User: The target is a bacterial MoaD/ThiS family protein. Where does this 87-residue minibinder sit on it?

Target: MPEPQAAPTIAVRLTLFADLRRFESKGSNGPRTFAMSPGATVADLVAEAGVSPTEDVTVGLNGERATLDTALSEGDDVVLFSQMEGG

Starting binder: GLSRRGRIRRLLEEEFDQAQDAAAYLLKNMGFSRREIRDIQLIMGRKFWRRVRRKGVEDREDVADAFNRFLNQVFKEAERLKARLRQ

This is the structural model for those sequences.
């Protein structure tokens, strides 16, 4: 009996701030929830959200500074905004 | 009608409220109380407007840069406060 080939996923929340909001759907407010593969990283989430990989970003994960390489877990709360450079 | 400078100032004021909401969300995620959030918002808001007065803001890109800087500075200040209160 064939079963659906859905892999288990983790639910992760992402909020984009400041000018990164230009990557969100118009009219979107607050966090978006993404279904990610177990073992996905912040970088995978950023790509899934449609944020350009060339953006220099500041990452917050559950209230702590994190990096693009940080692995995600079920229920993680990620915030993202541009890293400040020059004027 | 408003001059170009008047339009940019109005944009700053409207977006400042949104930026303070974003700061509050970030700070709540980091574990700060409502009182602490209001205190940080007040201090960082004064710093934001002092810089706007000193540097000037001429166009929409300047507005975006100002708010990217604001949120990064809020996060950095919050990290410093957490480090001082927790060994």
């Amino acid at each position: 009996m064939p079963e659906p080939q859905a892999a288990p996923t983790i639910a992760v929340r992402l909020t984009l701030f400041a000018d990164l909001r230009r990557f969100e759907s118009k009219g979107s407010n607050g966090p978006r929830t993404f279904a990610m593969s177990p073992g996905a990283t912040v970088a995978d989430l950023v790509a899934e959200a449609g944020v350009s990989p060339t953006e220099d970003v500041t990452v917050g994960l559950n209230g702590e500074r994190a990096t693009l390489d940080t692995a995600l877990s079920e229920g993680d709360d990620v915030v993202l905004f541009s890293q400040m450079e020059g004027g | 009608g408003l001059s170009r400078r008047g339009r940019i100032r109005r944009l700053l004021e409207e977006e400042f409220d949104q930026a303070q909401d974003a700061a509050a969300y970030l700070l709540k995620n980091m574990g700060f109380s409502r009182r602490e959030i209001r205190d940080i918002q007040l201090i960082m808001g004064r710093k934001f407007w002092r810089r706007v007065r000193r540097k000037g803001v001429e166009d929409r890109e300047d507005v975006a840069d100002a708010f990217n800087r604001f949120l990064n500075q809020v996060f950095k200040e919050a990290e410093r406060l957490k480090a001082r209160l927790r060994q």

Advisor: Binder helices 1 and 3 cover a strand surface bearing target F17, V79 and F81. Around it lie target D19, D77, the G63 loop and the tail from M84 to G87. All structures and binding outcomes here are computed predictions, not measurements.

User: How is binding affected by A22E+N68A?

Advisor: Very negatively, in the prediction. Binder A22 on helix 1 originally touches target F17, and N68 on helix 3 touches target S82. The variant cannot be placed reliably, and neither mutation can be blamed alone.

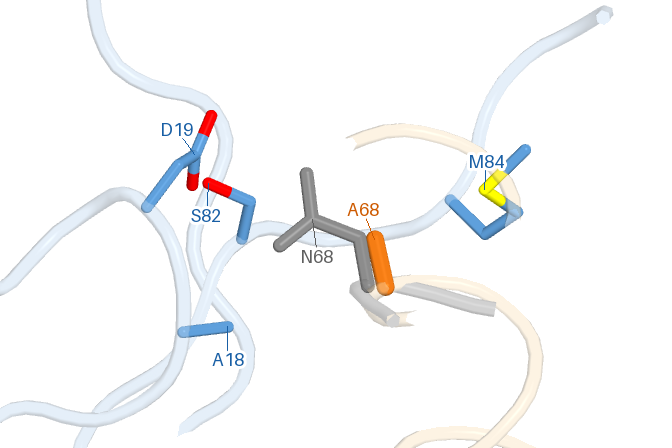
N68A is overlaid on the earlier pose, with the old side chain gray, the new one orange, and target A18, D19, S82 and M84 blue. Throughout, dashed lines are the polar contacts of just the one model drawn; the text goes by what most predictions agree on, which may be fewer bonds.

User: Which way does binding move with N29Q?

Advisor: Sharply upward, as modelled, making this the running best. On helix 1, asparagine only grazes the target, whereas glutamine hydrogen-bonds to target D77 and the G63 backbone. Its extra methylene probably supplies the reach. Binder A64 also gains contact with target D19.

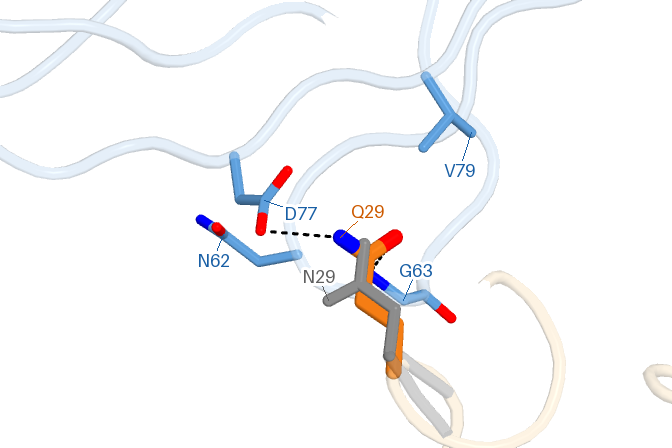
N29Q is shown with target N62, G63, D77 and V79.

User: Gain, loss or no change from A22V?

Advisor: A large predicted loss. Valine touches target F17 as alanine does, but binder Y25 loses contact with target F17, and binder L26 with target F81. Branching close to the backbone may keep helix 1 from settling.

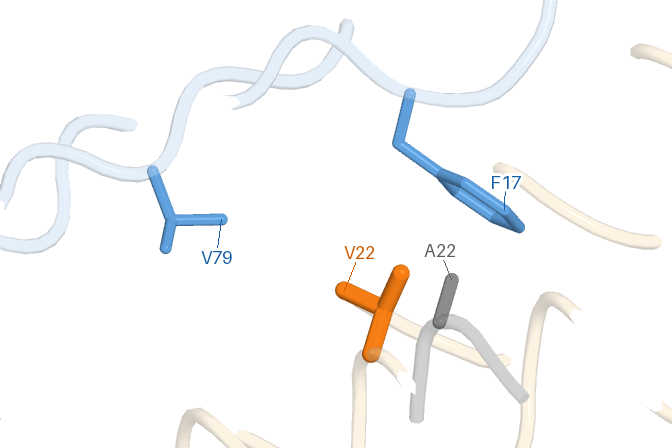
A22V appears beside target F17 and V79.

User: What is the expected outcome of Q29H?

Advisor: Probably much diminished binding. Histidine keeps the bond to the target's G63 backbone and lies against N62, D77 and V79, but the D77 hydrogen bond disappears. A rigid ring seems less able than glutamine to satisfy both partners.

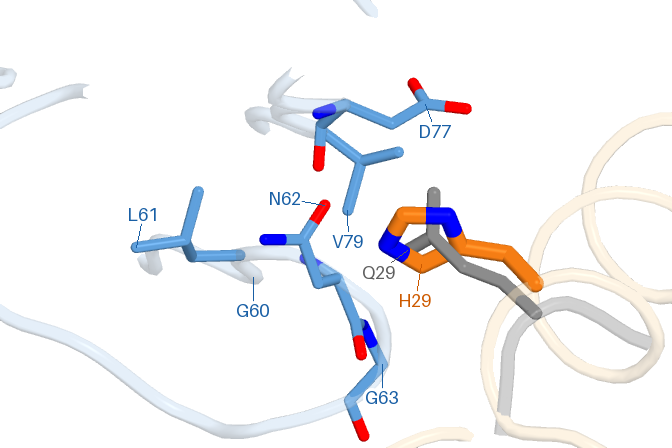
Q29H is drawn among target N62, G63, D77 and V79.

User: Up, down or flat for N68E?

Advisor: Far down, by prediction. Asparagine rests against target S82, while the glutamate variant has no dependable placement. A longer, negative side chain may be unwelcome near target D19.

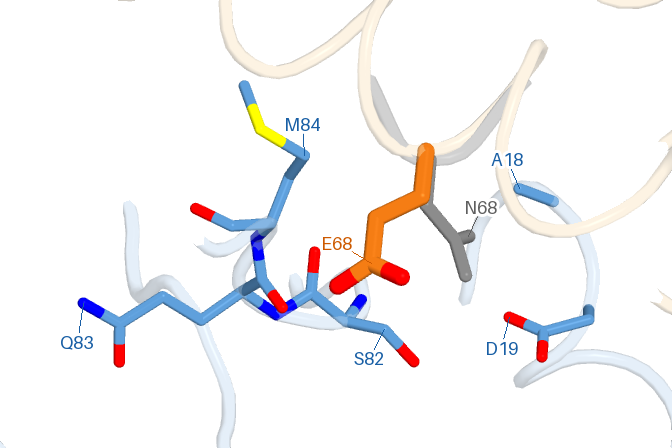
N68E is overlaid on the earlier pose near target D19, S82 and M84.

User: Is F75M better or worse than the running best?

Advisor: Much worse, as computed. The phenylalanine on helix 3 spans target T58, G60, R65 and F81, and methionine retains only R65 and F81. Binder L26 also loses target F81. A broad ring probably covers the flat surface at glycine better than a flexible chain.

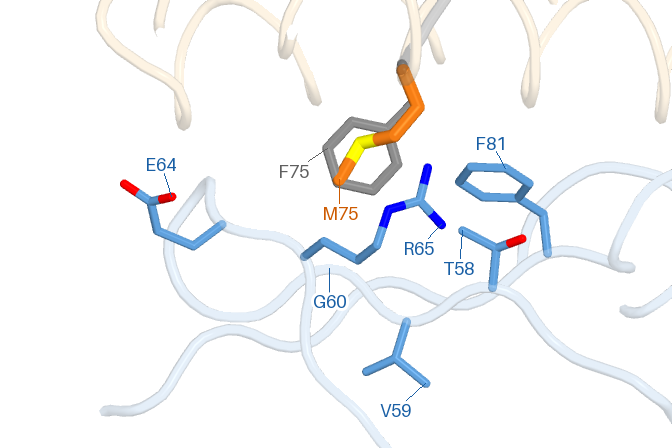
F75M is shown with target T58, G60, R65 and F81.

User: How does K82R affect binding?

Advisor: Positively, in the prediction, so it joins N29Q in the running best. This helix 3 position keeps its salt bridge to target E64 and adds a hydrogen bond to the G63 backbone. Arginine's forked guanidinium group plausibly serves both at once.

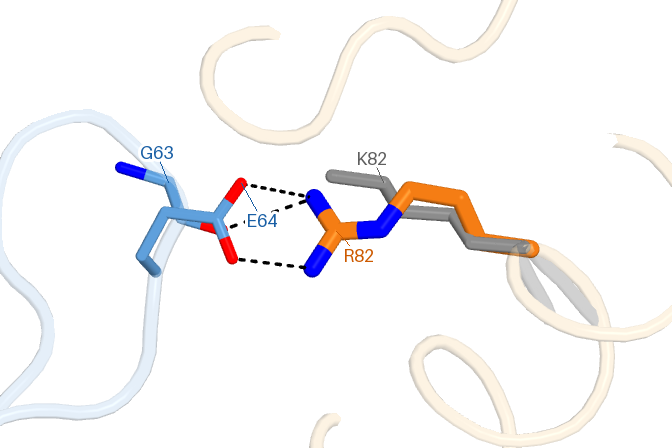
K82R appears beside target G63 and E64.

User: In which direction does Y25F take binding?

Advisor: Steeply downward, as modelled. The tyrosine on helix 1 hydrogen-bonds to target R13 and D77. Phenylalanine still touches target F17 and V79 but loses those bonds and the P31 contact. Binder Q29 also loses its bond to target D77, suggesting that the hydroxyl organizes a shared polar network.

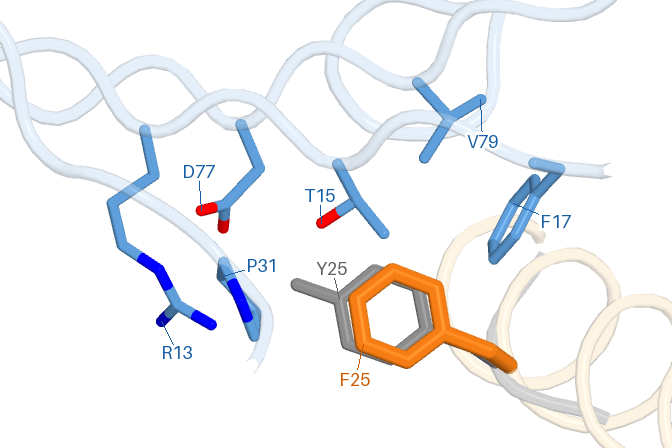
Y25F is drawn with target R13, F17, P31, D77 and V79.

User: Is D65R a gain, a loss or no change?

Advisor: A predicted gain, and it is carried forward. Binder D65 on helix 3 makes no lasting contact, whereas arginine lies along target M84, E85 and G86. Binder R51 and N68 gain hydrogen bonds to the tail's backbone, although binder R69 and N72 lose contact with target M84. Either added reach or removing a negative charge near target E85 could help.

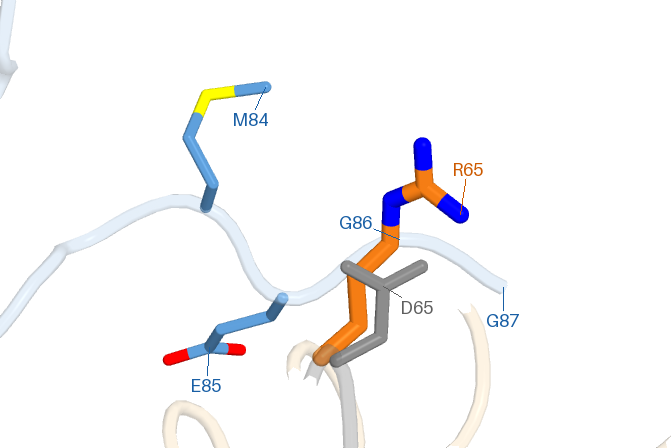
D65R is shown with target M84, E85, G86 and G87.

User: What should be expected from binder R65M?

Advisor: Probably unchanged binding, so arginine stays. Methionine touches the same target residues, M84, E85 and G86, which suggests that a positive charge is not essential here.

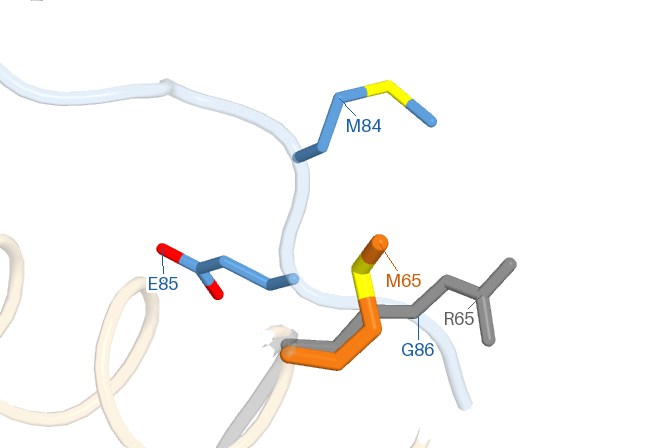
R65M appears alongside target M84, E85 and G86.

User: Does R69H+F75Q send binding up, down or leave it flat?

Advisor: Far down, by prediction. Beforehand, R69 on binder helix 3 bonds to the target's E85 backbone and binder F75 covers the strands; afterward, the binder's position is uncertain. Losing the phenyl ring is a plausible cause given F75M, but this pair cannot separate the effects.

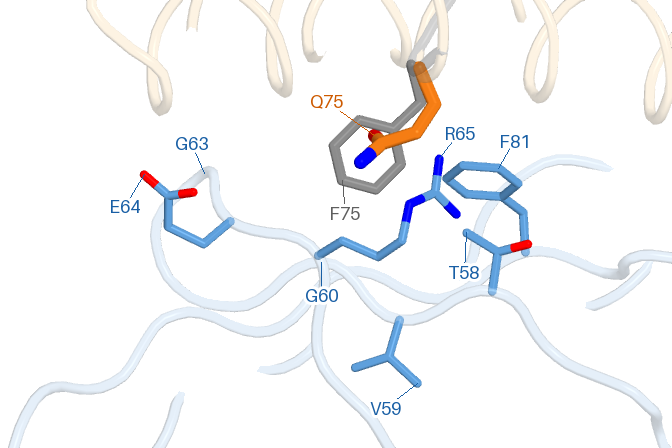
F75Q is overlaid on the earlier pose near target T58, G60, R65 and F81.

User: Does M30H leave binding better or worse?

Advisor: Much worse, as computed. The methionine on helix 1 rests against target G63, and with histidine no reliable arrangement emerges. A stiffer, more polar side chain may fit that loop poorly, though no new contacts are available to confirm this.

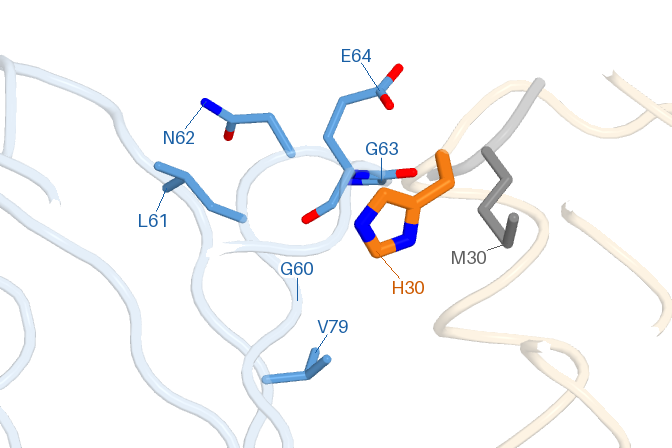
M30H is overlaid on the earlier pose near target N62, G63 and E64.

User: How is binding affected by R69K?

Advisor: It isn't, really, in the prediction, and arginine is retained. Lysine gives up the contact and backbone hydrogen bond with target E85, so these seem to contribute little.

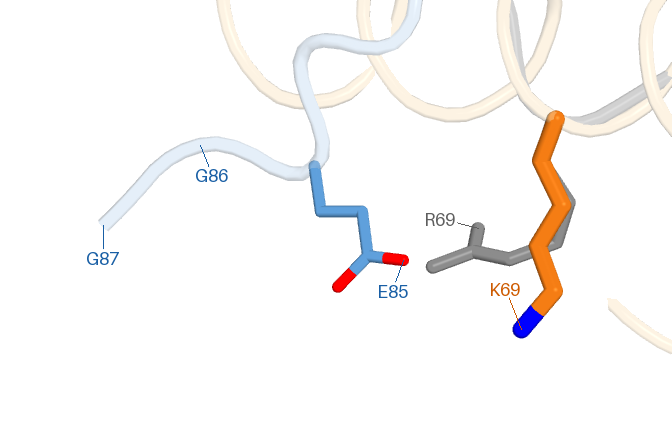
R69K is drawn with target E85, G86 and G87.

User: Which way does N68H shift binding?

Advisor: Strongly downward, as modelled. In the running best, binder N68 hydrogen-bonds to target D19 and the M84 backbone. Histidine touches target D19 and S82 but makes neither bond, and binder R65 loses target E85. The small amide appears to have the geometry to bridge this gap.

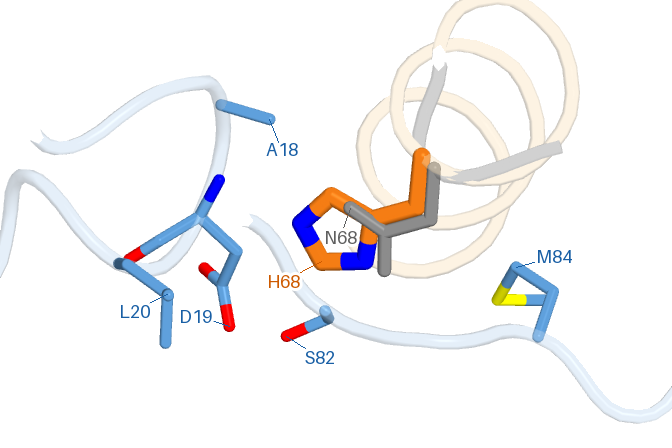
N68H is shown among target D19, S82 and M84.

User: Gain, loss or no change from A22E+F67I?

Advisor: A predicted gain, and both mutations enter the running best. Binder E22 keeps the contact with target F17, adding a hydrogen bond to the A18 backbone and a salt bridge to R21. Binder Q18 also gains contact with target R21, and binder L26 with target F17. Position 67 on helix 3 only brushes target A18 before and after. The contacts point toward glutamate, but neither mutation is tested alone.

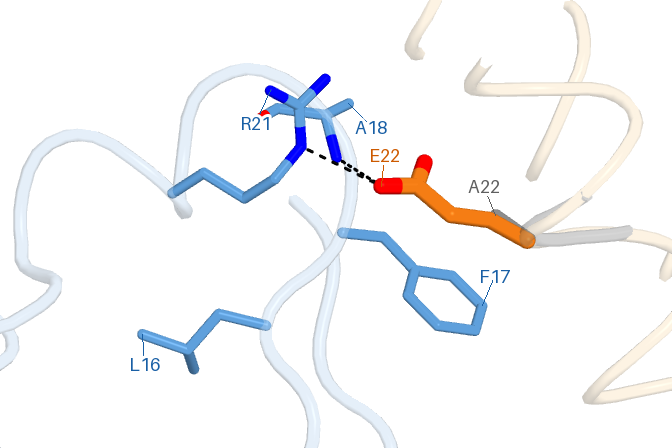
A22E appears with target F17, A18 and R21.

User: What outcome is expected for L85R?

Advisor: Probably about the same binding, so leucine stays. Neither side chain holds a contact with the target from this spot near the end of helix 3.

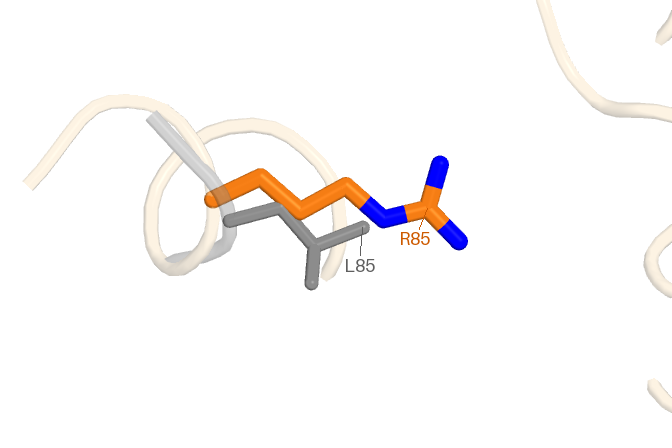
L85R is shown with no target residue close enough to draw.

User: Which design ranks best overall?

Advisor: The one carrying A22E+N29Q+D65R+F67I+K82R. It is predicted to bind far better than the start, with a confidently modelled interface.

Its sequence is: GLSRRGRIRRLLEEEFDQAQDEAAYLLKQMGFSRREIRDIQLIMGRKFWRRVRRKGVEDREDVARAINRFLNQVFKEAERLRARLRQ

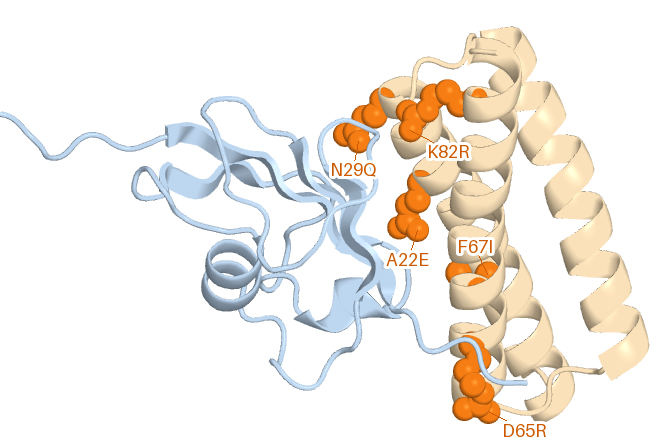
The whole final complex shows the target in pale blue and the binder in pale orange, with side chains that differ from the start as orange spheres.

User: What does this target want from a binder?

Advisor: The predictions favor a hydrophobic center surrounded by well-placed hydrogen bonds. Binder Y25, L26, L71 and F75 cover the patch formed by target F17, V79 and F81, although the leucines are not varied. Position 75 favors phenylalanine's broad ring, 25 a ring with a hydroxyl for target D77, and 30 methionine over histidine.

Around that center, the predictions favor amides of matching length: binder Q29 linking target G63 and D77, and binder N68 linking target D19 and M84. At the edges, they favor arginine at binder 82 for target G63 and E64, and a long side chain, arginine or methionine, at binder 65 along the tail. Glutamate at binder 22, facing target R21, is favored in combination with F67I. Binder 69 tolerates lysine, and 85 tolerates arginine.

On the binder, the predictions argue against valine at 22, losing the hydroxyl at 25, histidine at 29, 30 or 68, aspartate at 65, glutamate at 68, and trading the ring at 75 for a flexible chain.